Student: What surface does this 72-residue minibinder cover? Its target is a type II toxin-antitoxin system PemK/MazF family toxin from Hymenobacter sp. CCM 8763.

Target: MVVGTLVRSPVPDTTPPKFKFWVIIGFADEGAEMGVVYLNTQPNAFIQRNPVLAALQMPVRHDARNLVDYDCYADCTELKRKSTAAIQQQLADEPAFVRGILEPAELAVLQAALRTSPKISPRDKKRFGIW

Starting binder: STYWRRQLRRNRPIADGYQRRIDAAKQERARVGLQNEPINQAIARLEWEKWPVRRPIYAAQRQIRRERAAQQ

Computed backbone of the complex, before any changes:
Amino acid sequence: MVVGTLVRSPVPDTTPPKFKFWVIIGFADEGAEMGVVYLNTQPNAFIQRNPVLAALQMPVRHDARNLVDYDCYADCTELKRKSTAAIQQQLADEPAFVRGILEPAELAVLQAALRTSPKISPRDKKRFGIW
Amino acid sequence: STYWRRQLRRNRPIADGYQRRIDAAKQERARVGLQNEPINQAIARLEWEKWPVRRPIYAAQRQIRRERAAQQ
């Protein structure tokens, strides 16, 4: 797994829990932990009312690569953390959960947006290589 | 092992049933449009319901492979 990998997998921490698209942004703790960004079809109402947070909703469009099934927004207000070992096992069992890899320019847009987020601590930005 | 093979026999048809429903929903989405939120939500929910059925299948497959390797 590399930075920029796009995955569709179960995400138990949403309401309701469901499969979601997400992108690997970086690794921390010698690779033991990964930082990821979740994709949504629409930002929630709280985000939409806040221009700073709304500006951090970055389009990820459906195209012939089939990285996503439909047009999405990457929520670059937050960086979610996942165990690398847990994800590696899940993807070994379900290789089809990996959808592909973002182009470097596409990844850079997400990283730049995450770099500016007021909701991500400077420590976490440094830990996951987006400082 | 008899236990792990029973798990496969029980869970594979259930997982296949979910997959058929997912595939049918994806075909309908291709027909009506990719941005159809009700269909996309239904697919996501079916995927979530299928996932607990898939986990025992993989556990059984791994354990059967370990048992075969130990017999060499």
């Amino acid at each position: 797994m590399v930075v920029g990998t796009l995955v569709r997998s179960p995400v138990p921490d949403t309401t309701p829990p469901k499969f979601k698209f997400w992108v690997i942004i970086g690794f921390a703790d010698e690779g033991a932990e990964m930082g990821v960004v979740y994709l949504n079809t629409q930002p929630n109402a709280f985000i939409q009312r806040n221009p700073v947070l709304a500006a951090l909703q970055m389009p990820v469009r459906h195209d012939a690569r089939n990285l996503v099934d439909y047009d999405c927004y990457a929520d670059c207000t937050e960086l979610k953390r996942k165990s690398t070992a847990a994800i590696q096992q899940q993807l070994a069992d379900e290789p089809a959960f990996v959808r592909g890899i973002l182009e470097p320019a596409e990844l850079a847009v997400l990283q730049a947006a995450l770099r500016t987020s007021p909701k991500i601590s400077p420590r976490d930005k440094k830990r996951f290589g987006i400082w | 092992s008899t236990y792990w093979r029973r798990q496969l026999r029980r869970n594979r048809p259930i997982a296949d049933g979910y997959q058929r429903r997912i595939d049918a929903a994806k075909q309908e989405r291709a027909r009506v449009g990719l941005q159809n939120e009700p269909i996309n939500q239904a697919i996501a929910r079916l995927e979530w319901e299928k996932w607990p059925v898939r986990r025992p299948i993989y556990a059984a497959q791994r354990q059967i492979r370990r048992e075969r390797a130990a017999q060499q």

Tutor: It covers a proline-rich patch with the target's Phe19 and Phe97, bordered by basic Arg8 and Lys18 and by acidic stretches around Asp71 and Glu94. The binder's second helix makes most of the contact. All structures here are modelled, so every effect on binding is a prediction, not a measurement.

Student: What happens with Asn40 to Lys, Glu47 to Arg and Arg54 to Gln in that helix?

Tutor: This candidate scores far below the starting design, which remains the current lead. The original residues touch target Tyr70 and form salt bridges with target Arg8 and Glu94; the variant has no reliable placement. Disrupted charge pairing is plausible, but no replacement is isolated.

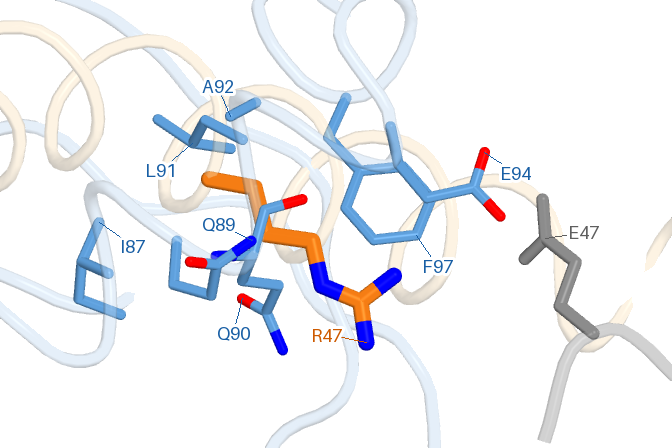
Glu47 to Arg, overlaid on the earlier pose near target Gln90, Glu94 and Phe97, with the old side chain gray, the new orange and target residues blue. In every panel, a dashed line is a polar contact in that particular model; the text follows the consensus of the predictions, so the two can differ.

Student: And the binder's Arg45 to Gln?

Tutor: It is predicted to be neutral and is not kept. Neither side chain makes steady target contact from this second-helix position, though binder Glu37 stops packing against target Thr41.

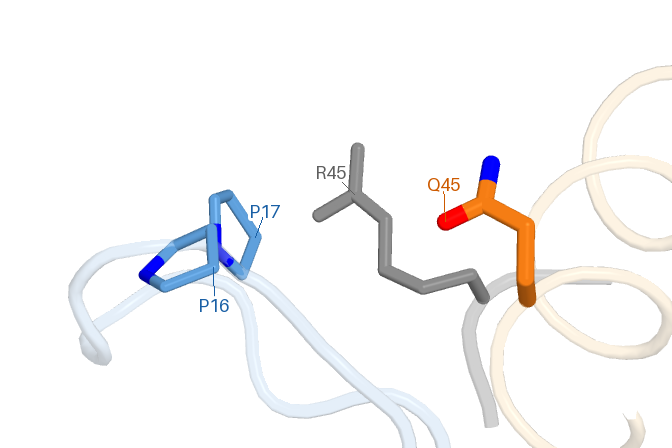
Arg45 to Gln near target Pro16 and Pro17.

Student: What about Glu37 to Asp, Ala44 to Val and Arg62 to Lys along the same helix?

Tutor: Predicted affinity falls steeply. The originals meet target Thr41, Lys18 and Asp93, respectively, whereas this candidate docks uncertainly. Charges are preserved, so shorter reach or added bulk may be responsible.

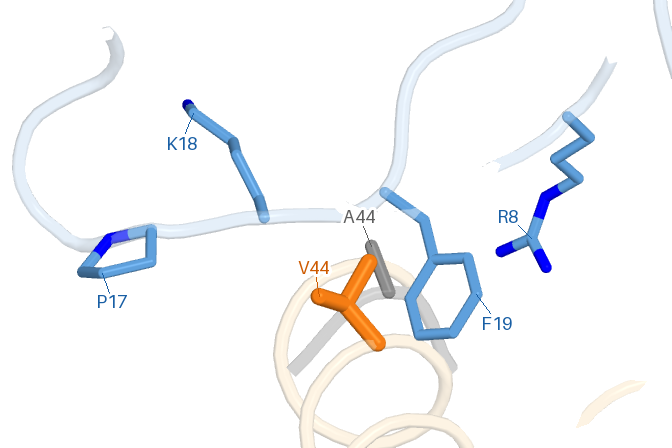
Ala44 to Val near target Lys18 and Phe19.

Student: How does Gln35 to Glu fare in the binder's loop?

Tutor: It is far inferior by the score, with no dependable pose. Gln35 hydrogen-bonds to the backbone of target Asp71. Glutamate lacks the amide donor and probably brings unwelcome negative charge beside that aspartate.

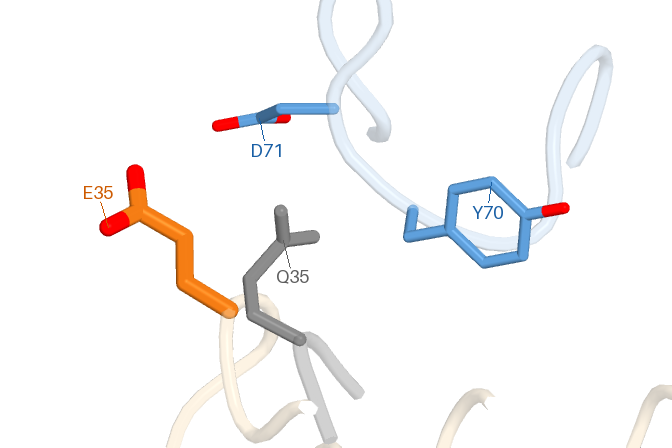
Gln35 to Glu beside target Tyr70 and Asp71.

Student: And Arg5 to Asn in the binder's first helix?

Tutor: It scores about level with the current lead, which stays. Neither residue steadily touches the target.

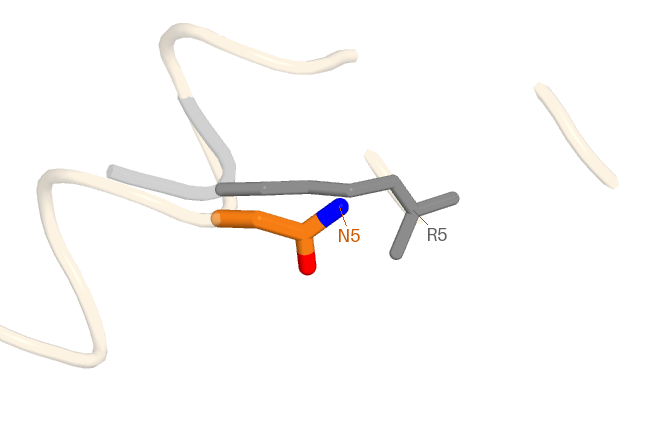
Arg5 to Asn, with no target residue close enough to draw.

Student: What does Tyr58 to Ile do in the second helix?

Tutor: The modelled interface improves, making this the current lead. Isoleucine still rests against target Asp93 and Glu94 but gives up tyrosine's hydrogen bonds to them, and binder Trp51 loses contact with target Gln90. A compact side chain may fit more easily, though the contacts alone do not explain the gain.

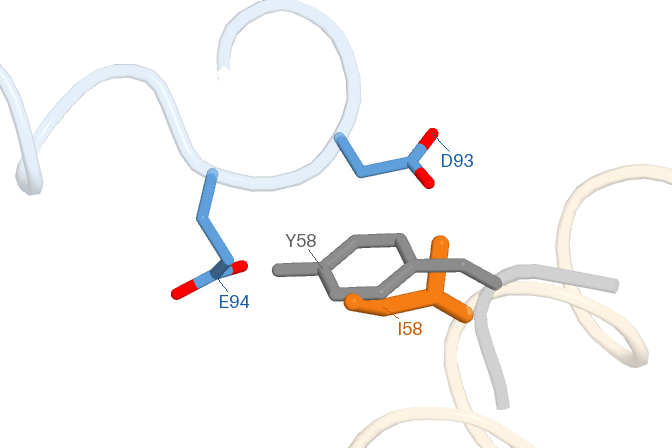
Tyr58 to Ile beside target Asp93 and Glu94.

Student: Suppose that helix takes Asn40 to Phe, Glu47 to Met and Trp48 to Met?

Tutor: The combination is predicted to be strongly deleterious, leaving the binder's position unresolved. It removes the charge paired with target Arg8 and the ring against target Pro10, Pro12 and Pro17, while adding bulk by target Tyr70. Any of these could matter.

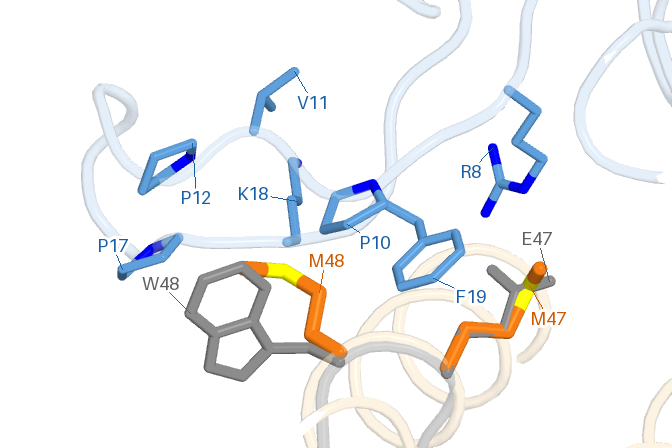
Trp48 to Met and Glu47 to Met, overlaid on the earlier pose near target Arg8, Pro12 and Phe19.

Student: What about binder Arg62 to Ile alone?

Tutor: Predicted affinity falls sharply, and no convincing pose emerges. Isoleucine cannot reproduce arginine's salt bridge to target Asp93, which probably secures this end of the helix.

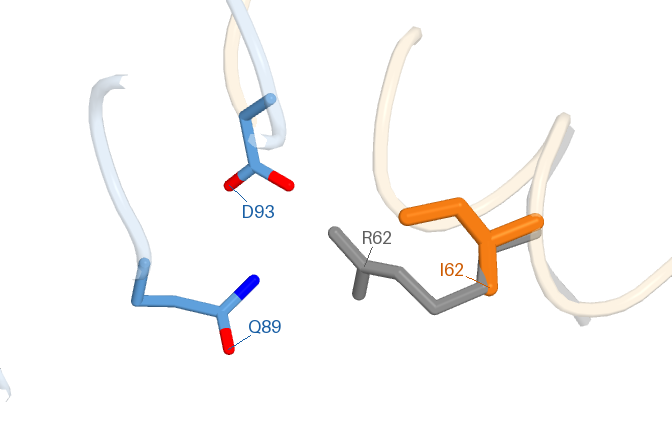
Arg62 to Ile, overlaid on the earlier pose near target Gln89 and Asp93.

Student: And Gln35 to Ala, Glu47 to His and Trp51 to Tyr in the binder?

Tutor: Together they score far below the current lead. Previously, Gln35 bonds to target Asp71, Glu47 pairs with target Arg8, and Trp51 lies against target Pro10, Phe19, Glu94 and Phe97. The new placement is unreliable, and the effects cannot be separated.

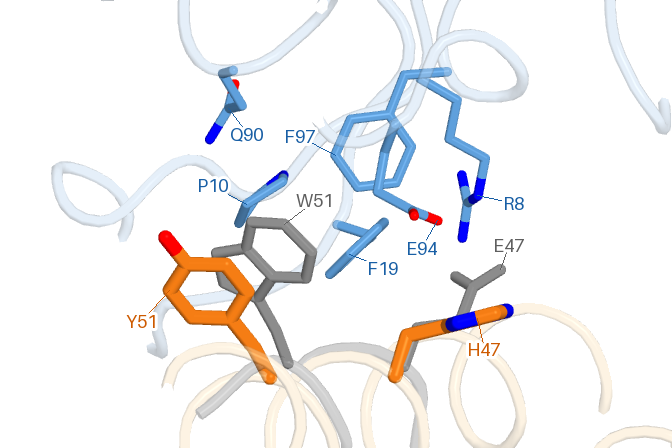
Trp51 to Tyr and Glu47 to His, overlaid on the earlier pose near target Arg8, Phe19 and Phe97.

Student: How about the binder's Gln35 to His, Arg54 to His and Ile58 to Tyr?

Tutor: The modelled interface deteriorates severely, with no settled pose. Tyrosine at 58 already docks in the starting design, so suspicion falls more on disturbing the hydrogen bond to target Asp71 or the salt bridge to target Glu94.

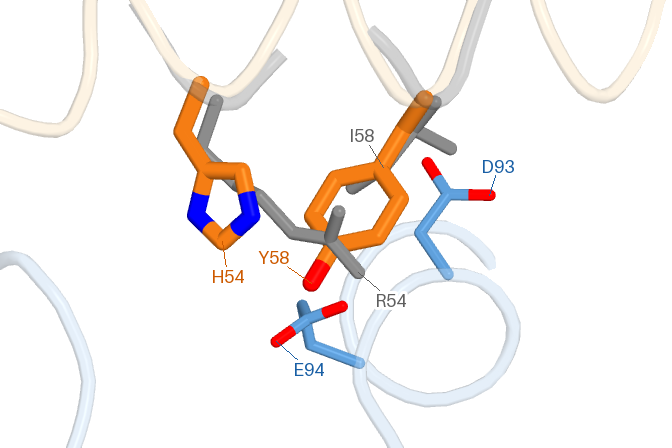
Ile58 to Tyr and Arg54 to His, overlaid on the earlier pose near target Asp93 and Glu94.

Student: What follows from Arg29 to Ser in the first helix?

Tutor: This candidate is much inferior by the score and cannot be placed with confidence. Arginine forms a salt bridge with target Asp69 that short, neutral serine cannot make. The current lead may depend on that pairing.

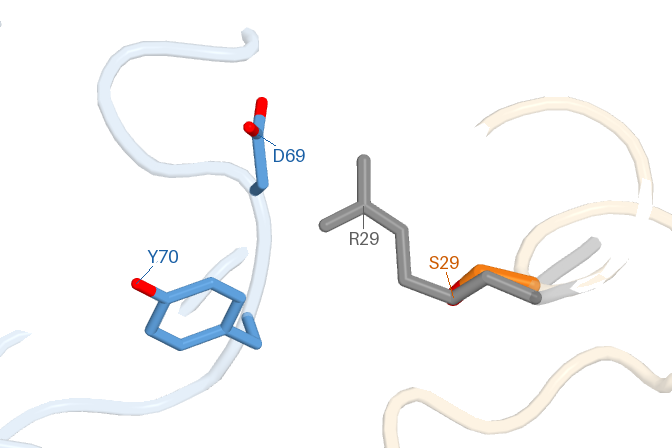
Arg29 to Ser, overlaid on the earlier pose near target Asp69 and Tyr70.

Student: And Lys26 to Ile in the first helix, with Trp48 to Tyr and Gln63 to Ala in the second?

Tutor: Predicted affinity rises greatly, and all three join Ile58 in the current lead. Tyr48 keeps tryptophan's contacts with target Pro10, Pro12, Pro17, Lys18 and Phe19; aromatic faces generally suit proline rings. Positions 26 and 63 lack steady target contact before and after.

Elsewhere, binder Gln41 gains a hydrogen bond to target Lys18, and binder Ala44 bonds backbone to backbone with target Phe19. Binder Leu34 leaves target Tyr70, and binder Arg29 leaves target Asp69, so that salt bridge appears dispensable here. The binder may be seated differently, but no single replacement can take the credit.

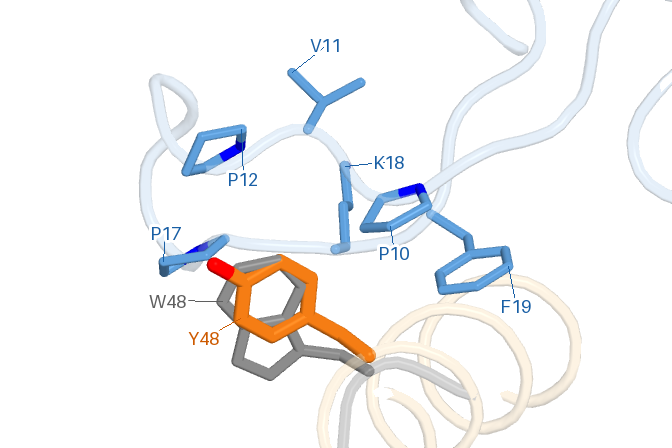
Trp48 to Tyr among target Pro10, Pro12, Pro17, Lys18 and Phe19.

Student: What does binder Ile58 to Arg do?

Tutor: It scores far below the current lead. Arginine gains a salt bridge to target Glu94 but stops touching target Asp93. Binder Arg62 also loses its bridge to that aspartate, and binder Trp51 loses target Glu94 and Phe97. The new pairing seems to come at its neighbours' expense.

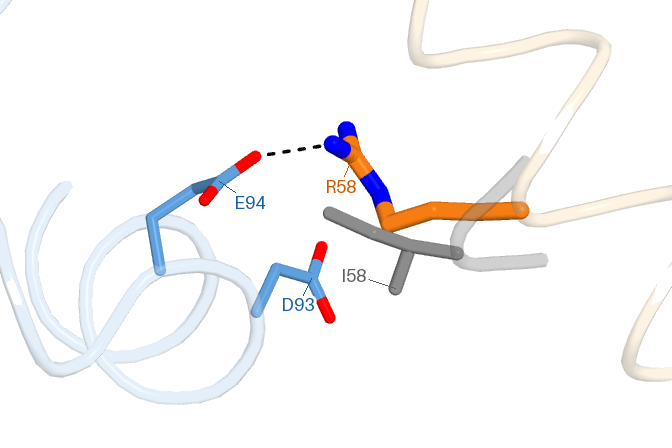
Ile58 to Arg beside target Asp93 and Glu94.

Student: And Glu37 to Ala, early in the second helix?

Tutor: That is predicted to be highly deleterious. Glutamate touches and hydrogen-bonds to target Thr41, which alanine apparently cannot reach. The bond between binder Gln41 and target Lys18 also disappears.

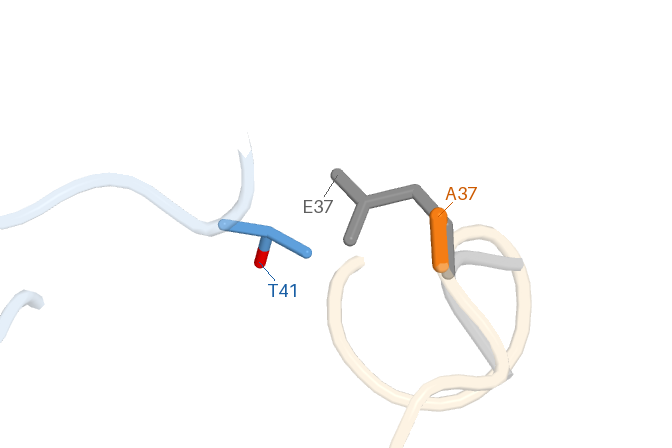
Glu37 to Ala near target Thr41.

Student: How does binder Arg54 to Asn compare?

Tutor: It is inferior by the score. The salt bridge to target Glu94 dwindles to a glancing contact, and binder Trp51 separates from target Glu94 and Phe97. Arginine's length and charge may help hold that region together.

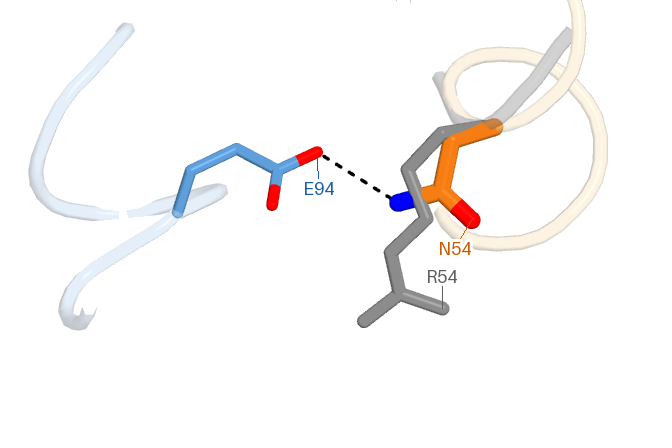
Arg54 to Asn beside target Glu94.

Student: What about Leu34 to Gly in the binder's loop, plus Ala44 to Val and Ile58 to Met?

Tutor: The modelled interface deteriorates drastically, leaving no trustworthy pose. In the current lead, Leu34 touches target His62, Ala44 sits against target Lys18 and Phe19, and Ile58 meets target Asp93 and Glu94. Both candidates containing Val44 fare badly, suggesting crowding, but neither isolates it.

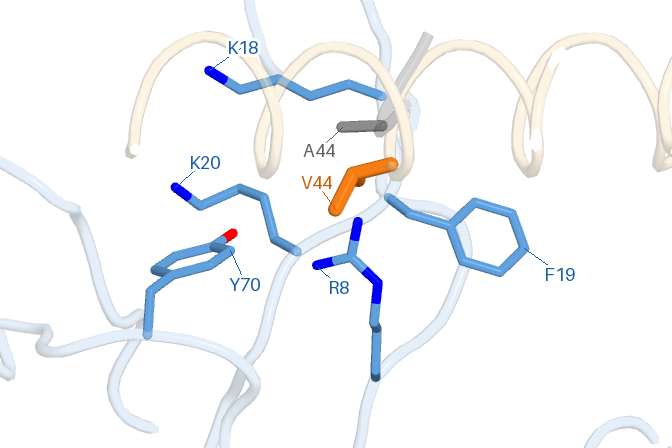
Ala44 to Val, overlaid on the earlier pose near target Lys18, Phe19 and Tyr70.

Student: And Ile43 to Met in the second helix?

Tutor: Predicted affinity falls a long way, and docking becomes uncertain. Ile43 only grazes target Arg8, so the contacts do not explain this.

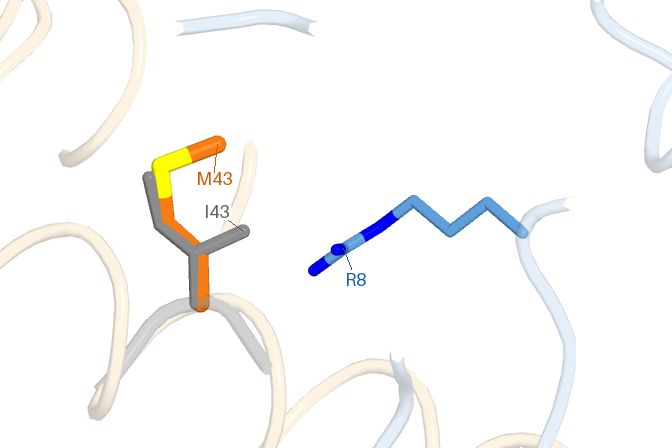
Ile43 to Met, overlaid on the earlier pose near target Arg8.

Student: Which design is best overall?

Tutor: The one carrying Lys26 to Ile, Trp48 to Tyr, Tyr58 to Ile and Gln63 to Ala. It scores far above the start, with a confidently predicted interface.

Final binder: STYWRRQLRRNRPIADGYQRRIDAAIQERARVGLQNEPINQAIARLEYEKWPVRRPIIAAQRAIRRERAAQQ

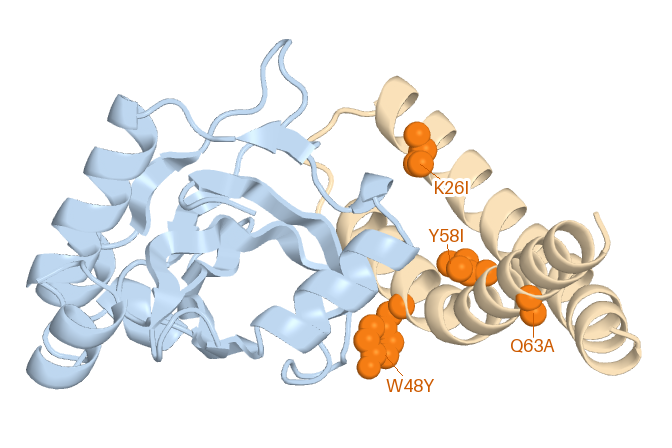
The whole final complex, with the target pale blue, the binder pale orange and side chains that differ from the start as orange spheres.

Student: So what does this target want from a binder?

Tutor: The predictions favor an aromatic centre, with binder Tyr48 and Trp51 against the target's prolines and phenylalanines. Around it, they favor complementary charges: binder Glu47 for target Arg8, binder Arg54 for target Glu94, and binder Arg62 for target Asp93. They also favor a neutral amide at binder position 35 for the backbone of target Asp71, glutamate at 37 for target Thr41, and compact, nonpolar isoleucine at 58. A small residue at 44 probably lets the backbones meet, although evidence for binder positions 44, 47, 48 and 51 comes only from contacts and combined replacements.

The predictions argue against negative charge at binder position 35, arginine at 58, methionine at 43, and shortening the charged side chains at 37, 54 or 62. Binder Arg29 also deserves caution, even though its salt bridge is absent from the final model.